Scientist: The target is a bacterial YCII-related domain-containing protein: MYILNISYSQAPAAVQPYIPSHGAWVKQHIDDGSFLFAGPKKSGLGGMILASAMPKPALLALLAGDSYVQADVADYQIAEFDCKIAARTLESLLSAA

The starting minibinder is: SASSGDEITFADFLRLFRMKRAGEELAPDDQERFERFLERQLPDPAERERLLAILEELFRRRQ

Computed backbone of the complex, before any changes:
């Protein structure tokens, strides 16, 4: 699984034009199961996404569709991990042993 | 700080990929940064080839 930490690399005004298309892209991948949840950071300067387990090449190719990446207004920090302990309602996220 | 060496962002990597796909020769430093990004993100050579193949198909379909 992946934690995606999105940080603006431009002033918020430069990011504004891409917020609608970025939001639509996030929702598309929530709807297809690639993303599990997402939300804005409390700083107001980016967002967080939890991505489901997938091959890392597939993740990077998926991120190529983000308008923030295409316009170079945000950077991704990617943390890869295995879900080994989960709340009861999230047990479907547990990695196979 | 902003410059600690040869690292590029994913956005920079994609810009360089598009330049290469358009037939542009990269400057030697940019070619090295492109390759270093791939090796750092994907230590397995087979995964690097898979990413490049997926990206090539992705940009082909958008034409």
């Amino acid at each position: 699984m992946y934690i995606l930490n999105i940080s603006y690399s431009q002033a918020p005004a430069a990011v504004q034009p891409y917020i609608p298309s970025h939001g639509a892209w996030v929702k598309q991948h929530i709807d297809d199961g690639s993303f599990l949840f997402a939300g804005p950071k409390k700083s107001g300067l980016g967002g967080m996404i939890l991505a489901s387990a997938m091959p890392k090449p597939a993740l990077l190719a998926l991120l190529a569709g983000d308008s923030y990446v295409q316009a170079d207004v945000a950077d991704y920090q990617i943390a890869e991990f295995d879900c080994k302990i989960a709340a009861r309602t999230l047990e479907s996220l547990l990695s196979a042993a | 700080s902003a410059s600690s060496g040869d690292e590029i962002t994913f956005a920079d990597f994609l810009r360089l990929f598009r330049m290469k796909r358009a037939g542009e020769e990269l400057a030697p430093d940019d070619q090295e940064r492109f390759e270093r990004f791939l090796e750092r993100q994907l230590p397995d050579p087979a995964e690097r080839e898979r990413l490049l193949a997926i990206l090539e198909e992705l940009f082909r379909r958008r034409q």

Colleague: All the structures and binding outcomes here are computed predictions rather than measurements.

Scientist: L55, in the binder's third helix, rests against target A61. In which direction does L55→E push predicted binding?

Colleague: Downward, so the starting design remains the current lead. The variant cannot be placed on the target with confidence. A charged carboxylate probably suits this nonpolar spot poorly.

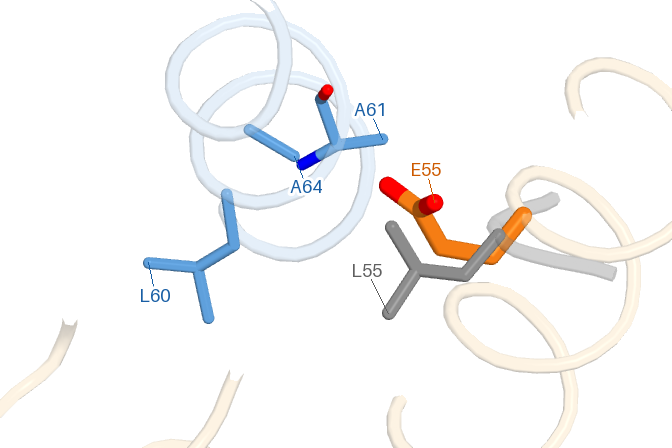
L55→E near target L60, A61 and A64, with the old side chain gray, the new one orange and target residues blue. In every panel, a dashed line is a polar contact in that particular model; the discussion ignores those that don't recur across predictions.

Scientist: Next is L14→V/R62→Q. Binder L14, in the first helix, contacts target A64, while R62, in the third, grazes target G65 and Q70. Does this variant gain or lose affinity?

Colleague: It gains a great deal of predicted affinity and becomes the current lead. V14 meets both target A64 and V69, Q62 just brushes target Q70, and binder L58 now reaches A64. Better nonpolar packing may be responsible, but neither substitution can be credited alone.

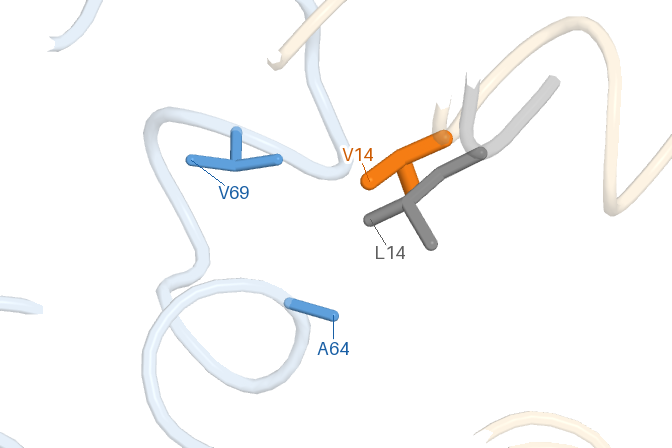
L14→V beside target A64 and V69.

Scientist: Binder D12, in the first helix, lies near the like-charged target D72, and L51, in the third, covers target P57, L60 and A61. Is D12→E/L51→G a tighter or looser binder than the current lead?

Colleague: Looser, by prediction, and it is dropped. E12 has no lasting contact, and G51 only skims target P57. Losing leucine's hydrophobic bulk for a helix-weakening glycine is the likely cost, though the substitutions are not separated.

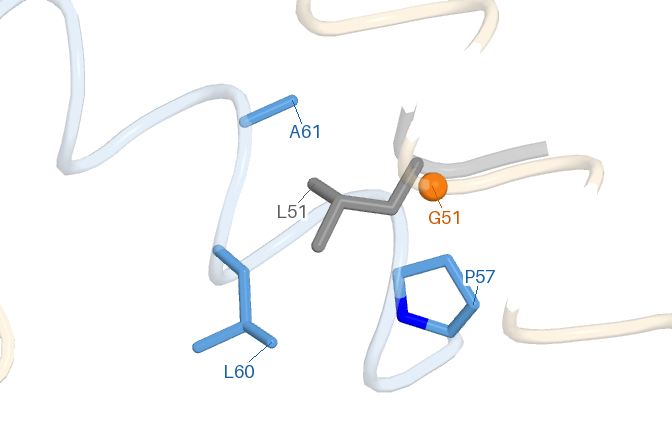
L51→G beside target P57, L60 and A61.

Scientist: D12→N/L42→A changes that same aspartate and a binder loop leucine lying against target K56, P57 and L60. True or false: binding changes very little.

Colleague: False; predicted binding deteriorates sharply, and the lead stands. No reliable bound arrangement emerges. Asparagine should ease repulsion from target D72, so I suspect alanine is too short to replace leucine, without being able to isolate its effect.

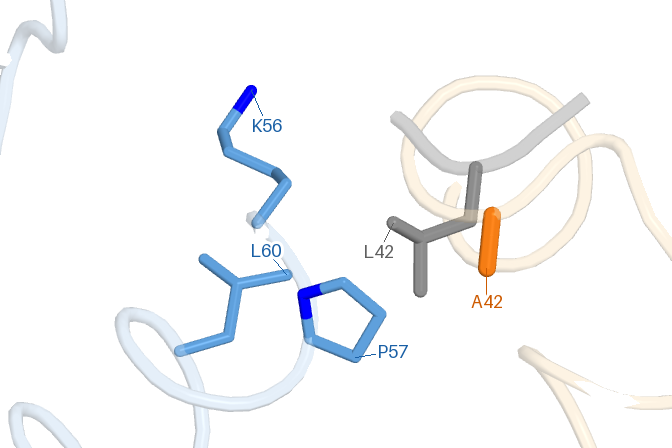
L42→A beside target K56, P57 and L60.

Scientist: D29, in the binder's second helix, makes no consistent target contact. Which way does D29→V push binding?

Colleague: Nowhere; predicted binding stays about level, and the lead is unchanged. Valine finds no partner either, presumably because this position lies away from the interface.

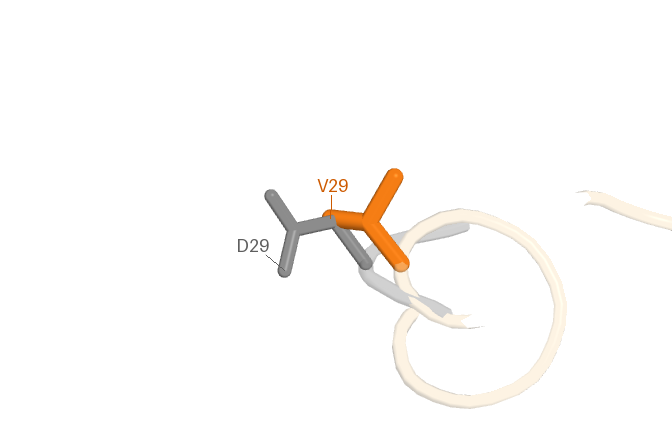
D29→V, with no target residue close enough to draw.

Scientist: Binder E47, in the third helix, leans on target P57. Does E47→Y gain or lose affinity?

Colleague: It loses a lot of predicted affinity and is set aside. Tyrosine still touches P57, and aromatic rings often pair well with proline, so the contacts do not explain the loss.

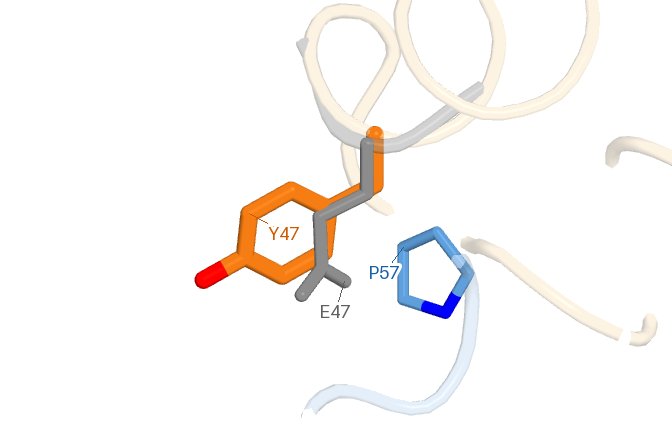
E47→Y beside target P57.

Scientist: The lead's V14 sits against target A64 and V69. Is V14→F tighter or looser?

Colleague: Neither; modelled affinity roughly matches the lead, which keeps valine. F14 adds target L63 to those contacts. Binder F10 trades target A64 and V69 for Y76, binder I54 reaches target P57, and binder Q41 loses a hydrogen bond to target K56. These shifts may cancel. Small size does not appear essential at position 14.

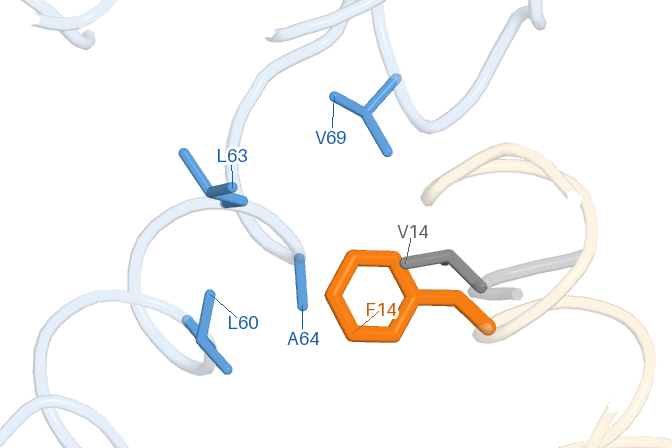
V14→F among target L60, L63, A64 and V69.

Scientist: Binder Q41, in the second helix, hydrogen-bonds to target K56, including through the backbone, while binder E47 meets target P57. True or false: Q41→D/E47→F changes binding very little.

Colleague: False; computed binding falls steeply, and neither is kept. The complex is too uncertain to read contacts from. The shorter aspartate might disrupt hydrogen bonding despite its attraction to lysine, but the tyrosine result suggests a ring at position 47 could be damaging enough.

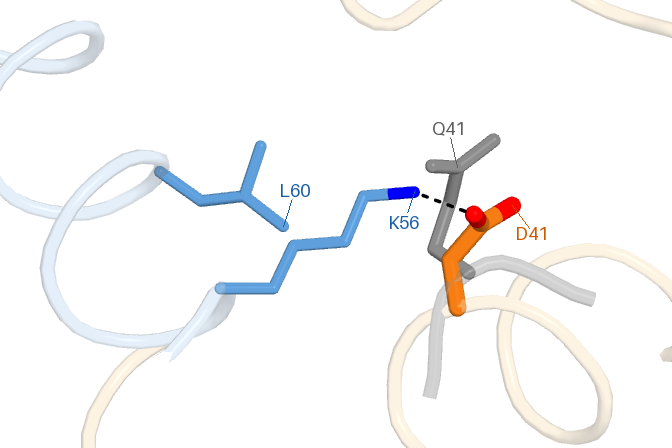
Q41→D near target K56 and L60.

Scientist: Back to binder L55, against target A61. In which direction does L55→Y move binding?

Colleague: It stays about put in the prediction, so leucine remains. Y55 lies against target L60 and A64 and hydrogen-bonds to L60's backbone. Binder R15 gains a salt bridge with target D72, and binder F10 reaches target Y76. Binder Q41 swaps its backbone hydrogen bond to target K56 for packing, while binder A11 and V14 lose target V69 and A64, respectively. The interface seems to rearrange without net benefit.

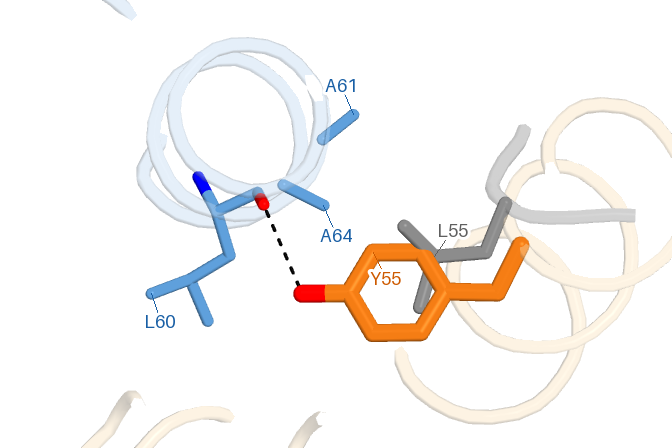
L55→Y near target L60, A61 and A64.

Scientist: F10, in the binder's first helix, nestles among target L60, L63, A64 and V69. Does F10→L gain or lose affinity?

Colleague: It gains predicted affinity and becomes the current lead. L10 retains only target L63 and V69, so the contacts alone do not explain the gain. Leucine may fit this nonpolar patch more comfortably than a rigid ring.

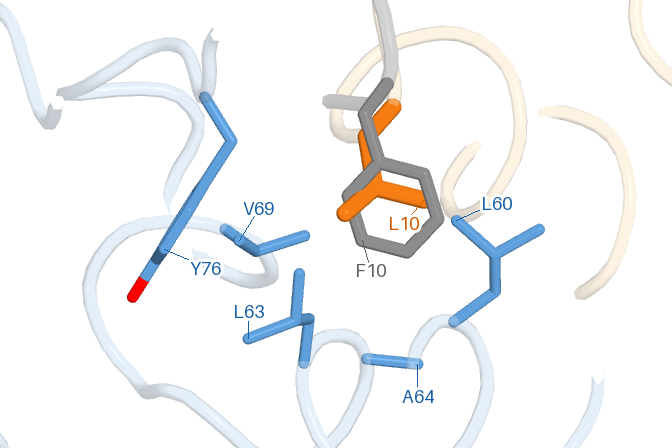
F10→L with target L60, L63, A64, V69 and Y76.

Scientist: Binder S1, in the terminal loop, has no regular target partner, and F59, in the third helix, lightly brushes target A64 and Q70. Is S1→R/F59→S tighter or looser?

Colleague: Neither; expected affinity is about the same, and the lead stands. Neither new residue holds a target contact, and binder L58 loses target A64. Both substituted positions seem peripheral.

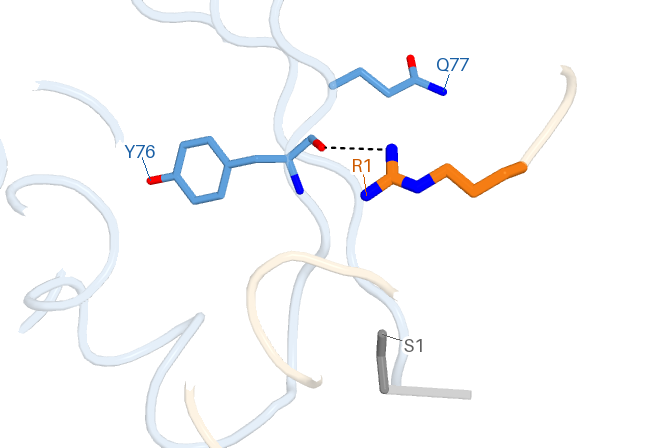
S1→R near target Y76 and Q77, with the old binder laid onto the new pose.

Scientist: Binder A11, in the first helix, touches target V69 and D72. True or false: A11→S changes binding very little.

Colleague: True, as modelled, so alanine stays. Serine keeps both contacts and hydrogen-bonds to V69's backbone, while binder T9 loses target D75. The new bond may merely repay the cost of taking a hydroxyl out of water.

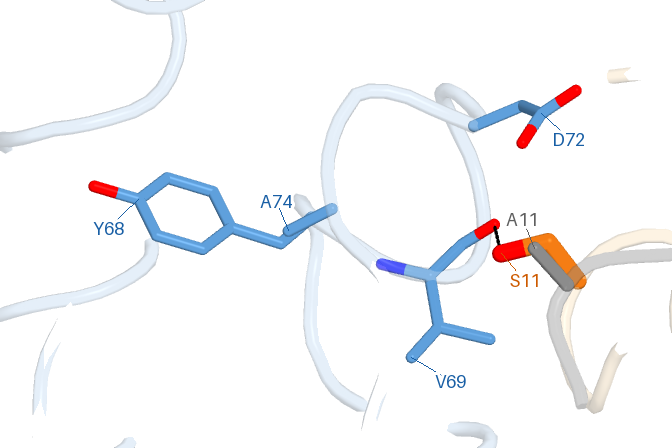
A11→S among target Y68, V69, D72 and A74.

Scientist: I54, in the binder's third helix, contacts target A61. Which way does I54→M push binding?

Colleague: Strongly upward in the prediction, making this the current lead. M54 spans target P57, A58 and A61. Binder L58 gains target G65, although binder R50 loses P57. Methionine's longer, flexible side chain probably follows the target helix better than branched isoleucine.

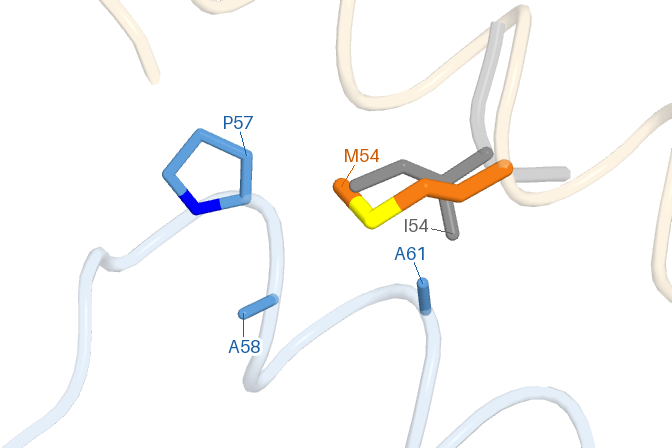
I54→M beside target P57, A58 and A61.

Scientist: Binder D29 still lacks a stable target contact. Does D29→V gain or lose affinity on this lead?

Colleague: Neither; predicted affinity is essentially conserved, and aspartate stays. Valine again engages nothing on the target, which likely explains the indifference.

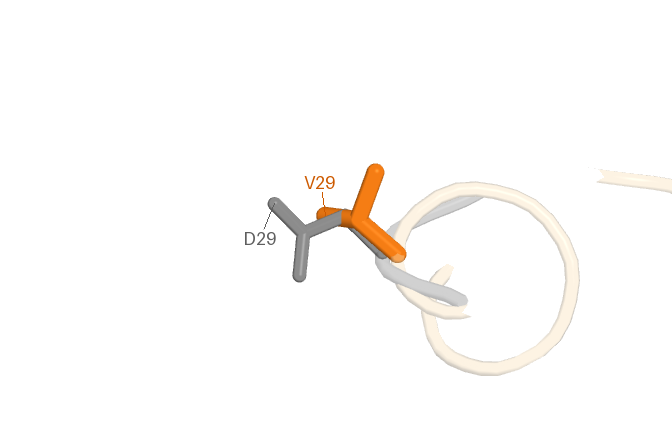
D29→V, with no target residue within drawing range.

Scientist: And A11→S on this lead, where the alanine still meets target V69 and D72: tighter or looser?

Colleague: Neither; computed affinity is comparable, so it is not carried forward. The hydrogen bond to V69's backbone returns, and binder T9 again loses target D75, suggesting the same even trade.

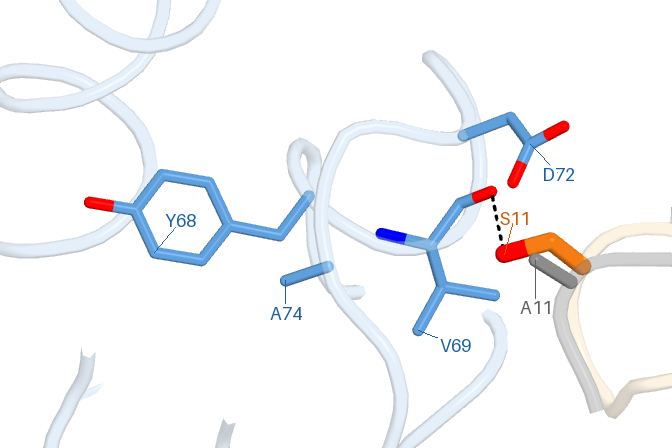
A11→S beside target Y68, V69, D72 and A74.

Scientist: Binder R48, in the third helix, has no persistent contact with the target. True or false: R48→Q changes binding very little.

Colleague: True, by prediction, and the lead keeps arginine. Glutamine also stays clear of the target, so this charge seems to contribute little.

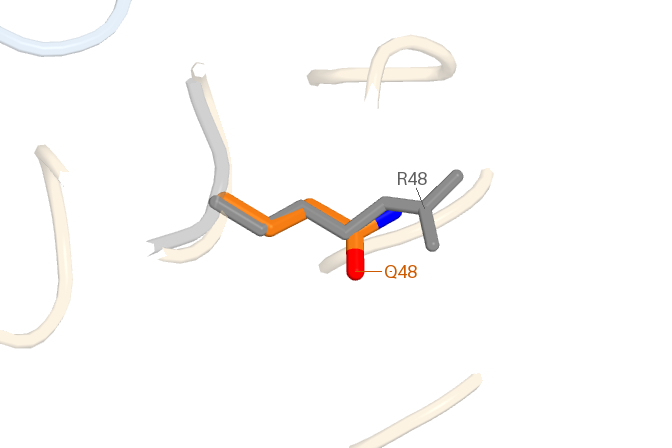
R48→Q, with no target residue near enough to show.

Scientist: Binder E47 adjoins target P57, and binder L55 adjoins target A61. In which direction does E47→M/L55→F push binding?

Colleague: Downward, as modelled, so the lead is retained. M47 keeps P57, and F55 touches target A61 and A64, leaving no obvious explanation in the contacts. Since position 55 tolerates tyrosine in an earlier lead, losing the glutamate is the likelier cause, though that is an inference.

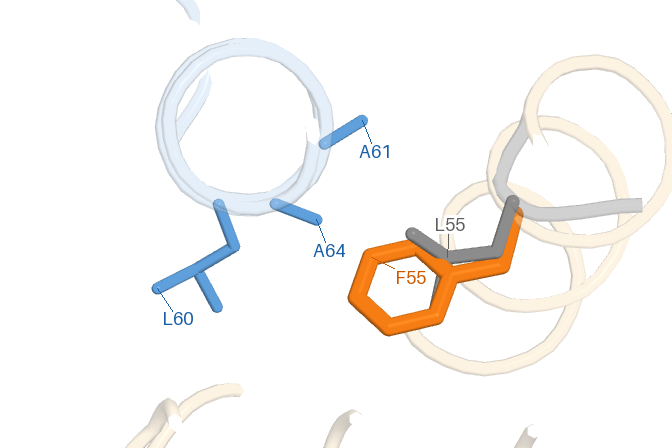
L55→F near target L60, A61 and A64.

Scientist: Which design is best overall?

Colleague: The one carrying F10→L/L14→V/I54→M/R62→Q. It has a confidently modelled interface and is predicted to bind far better than the start: SASSGDEITLADFVRLFRMKRAGEELAPDDQERFERFLERQLPDPAERERLLAMLEELFRRQQ

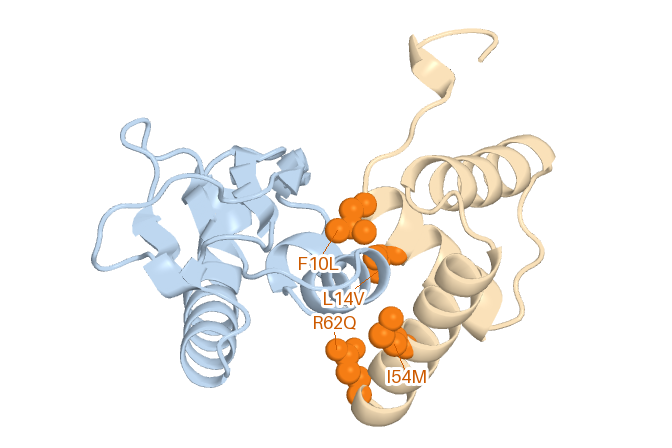
The whole final complex, target pale blue and binder pale orange, with side chains that differ from the start as orange spheres.

Scientist: What does this target want from a binder?

Colleague: The predictions favor nonpolar side chains fitted to the target's helical surface from P57 to V69. On the binder, that means leucine over phenylalanine at 10 and methionine over isoleucine at 54, with valine or phenylalanine at 14. Binder L42, L51, L55 and L58 complete that face. At its edges, the predictions favor retaining binder Q41, hydrogen-bonded to target K56, and binder E47 beside target P57, while alanine or serine serves at 11.

They disfavor glutamate at binder position 55 and an aromatic ring at 47. Shrinking L42 or L51 also looks costly, though that evidence comes from paired substitutions. Extra hydrogen bonds at 11 or 55, and substitutions away from the interface at 29 or 48, bring no clear predicted gain.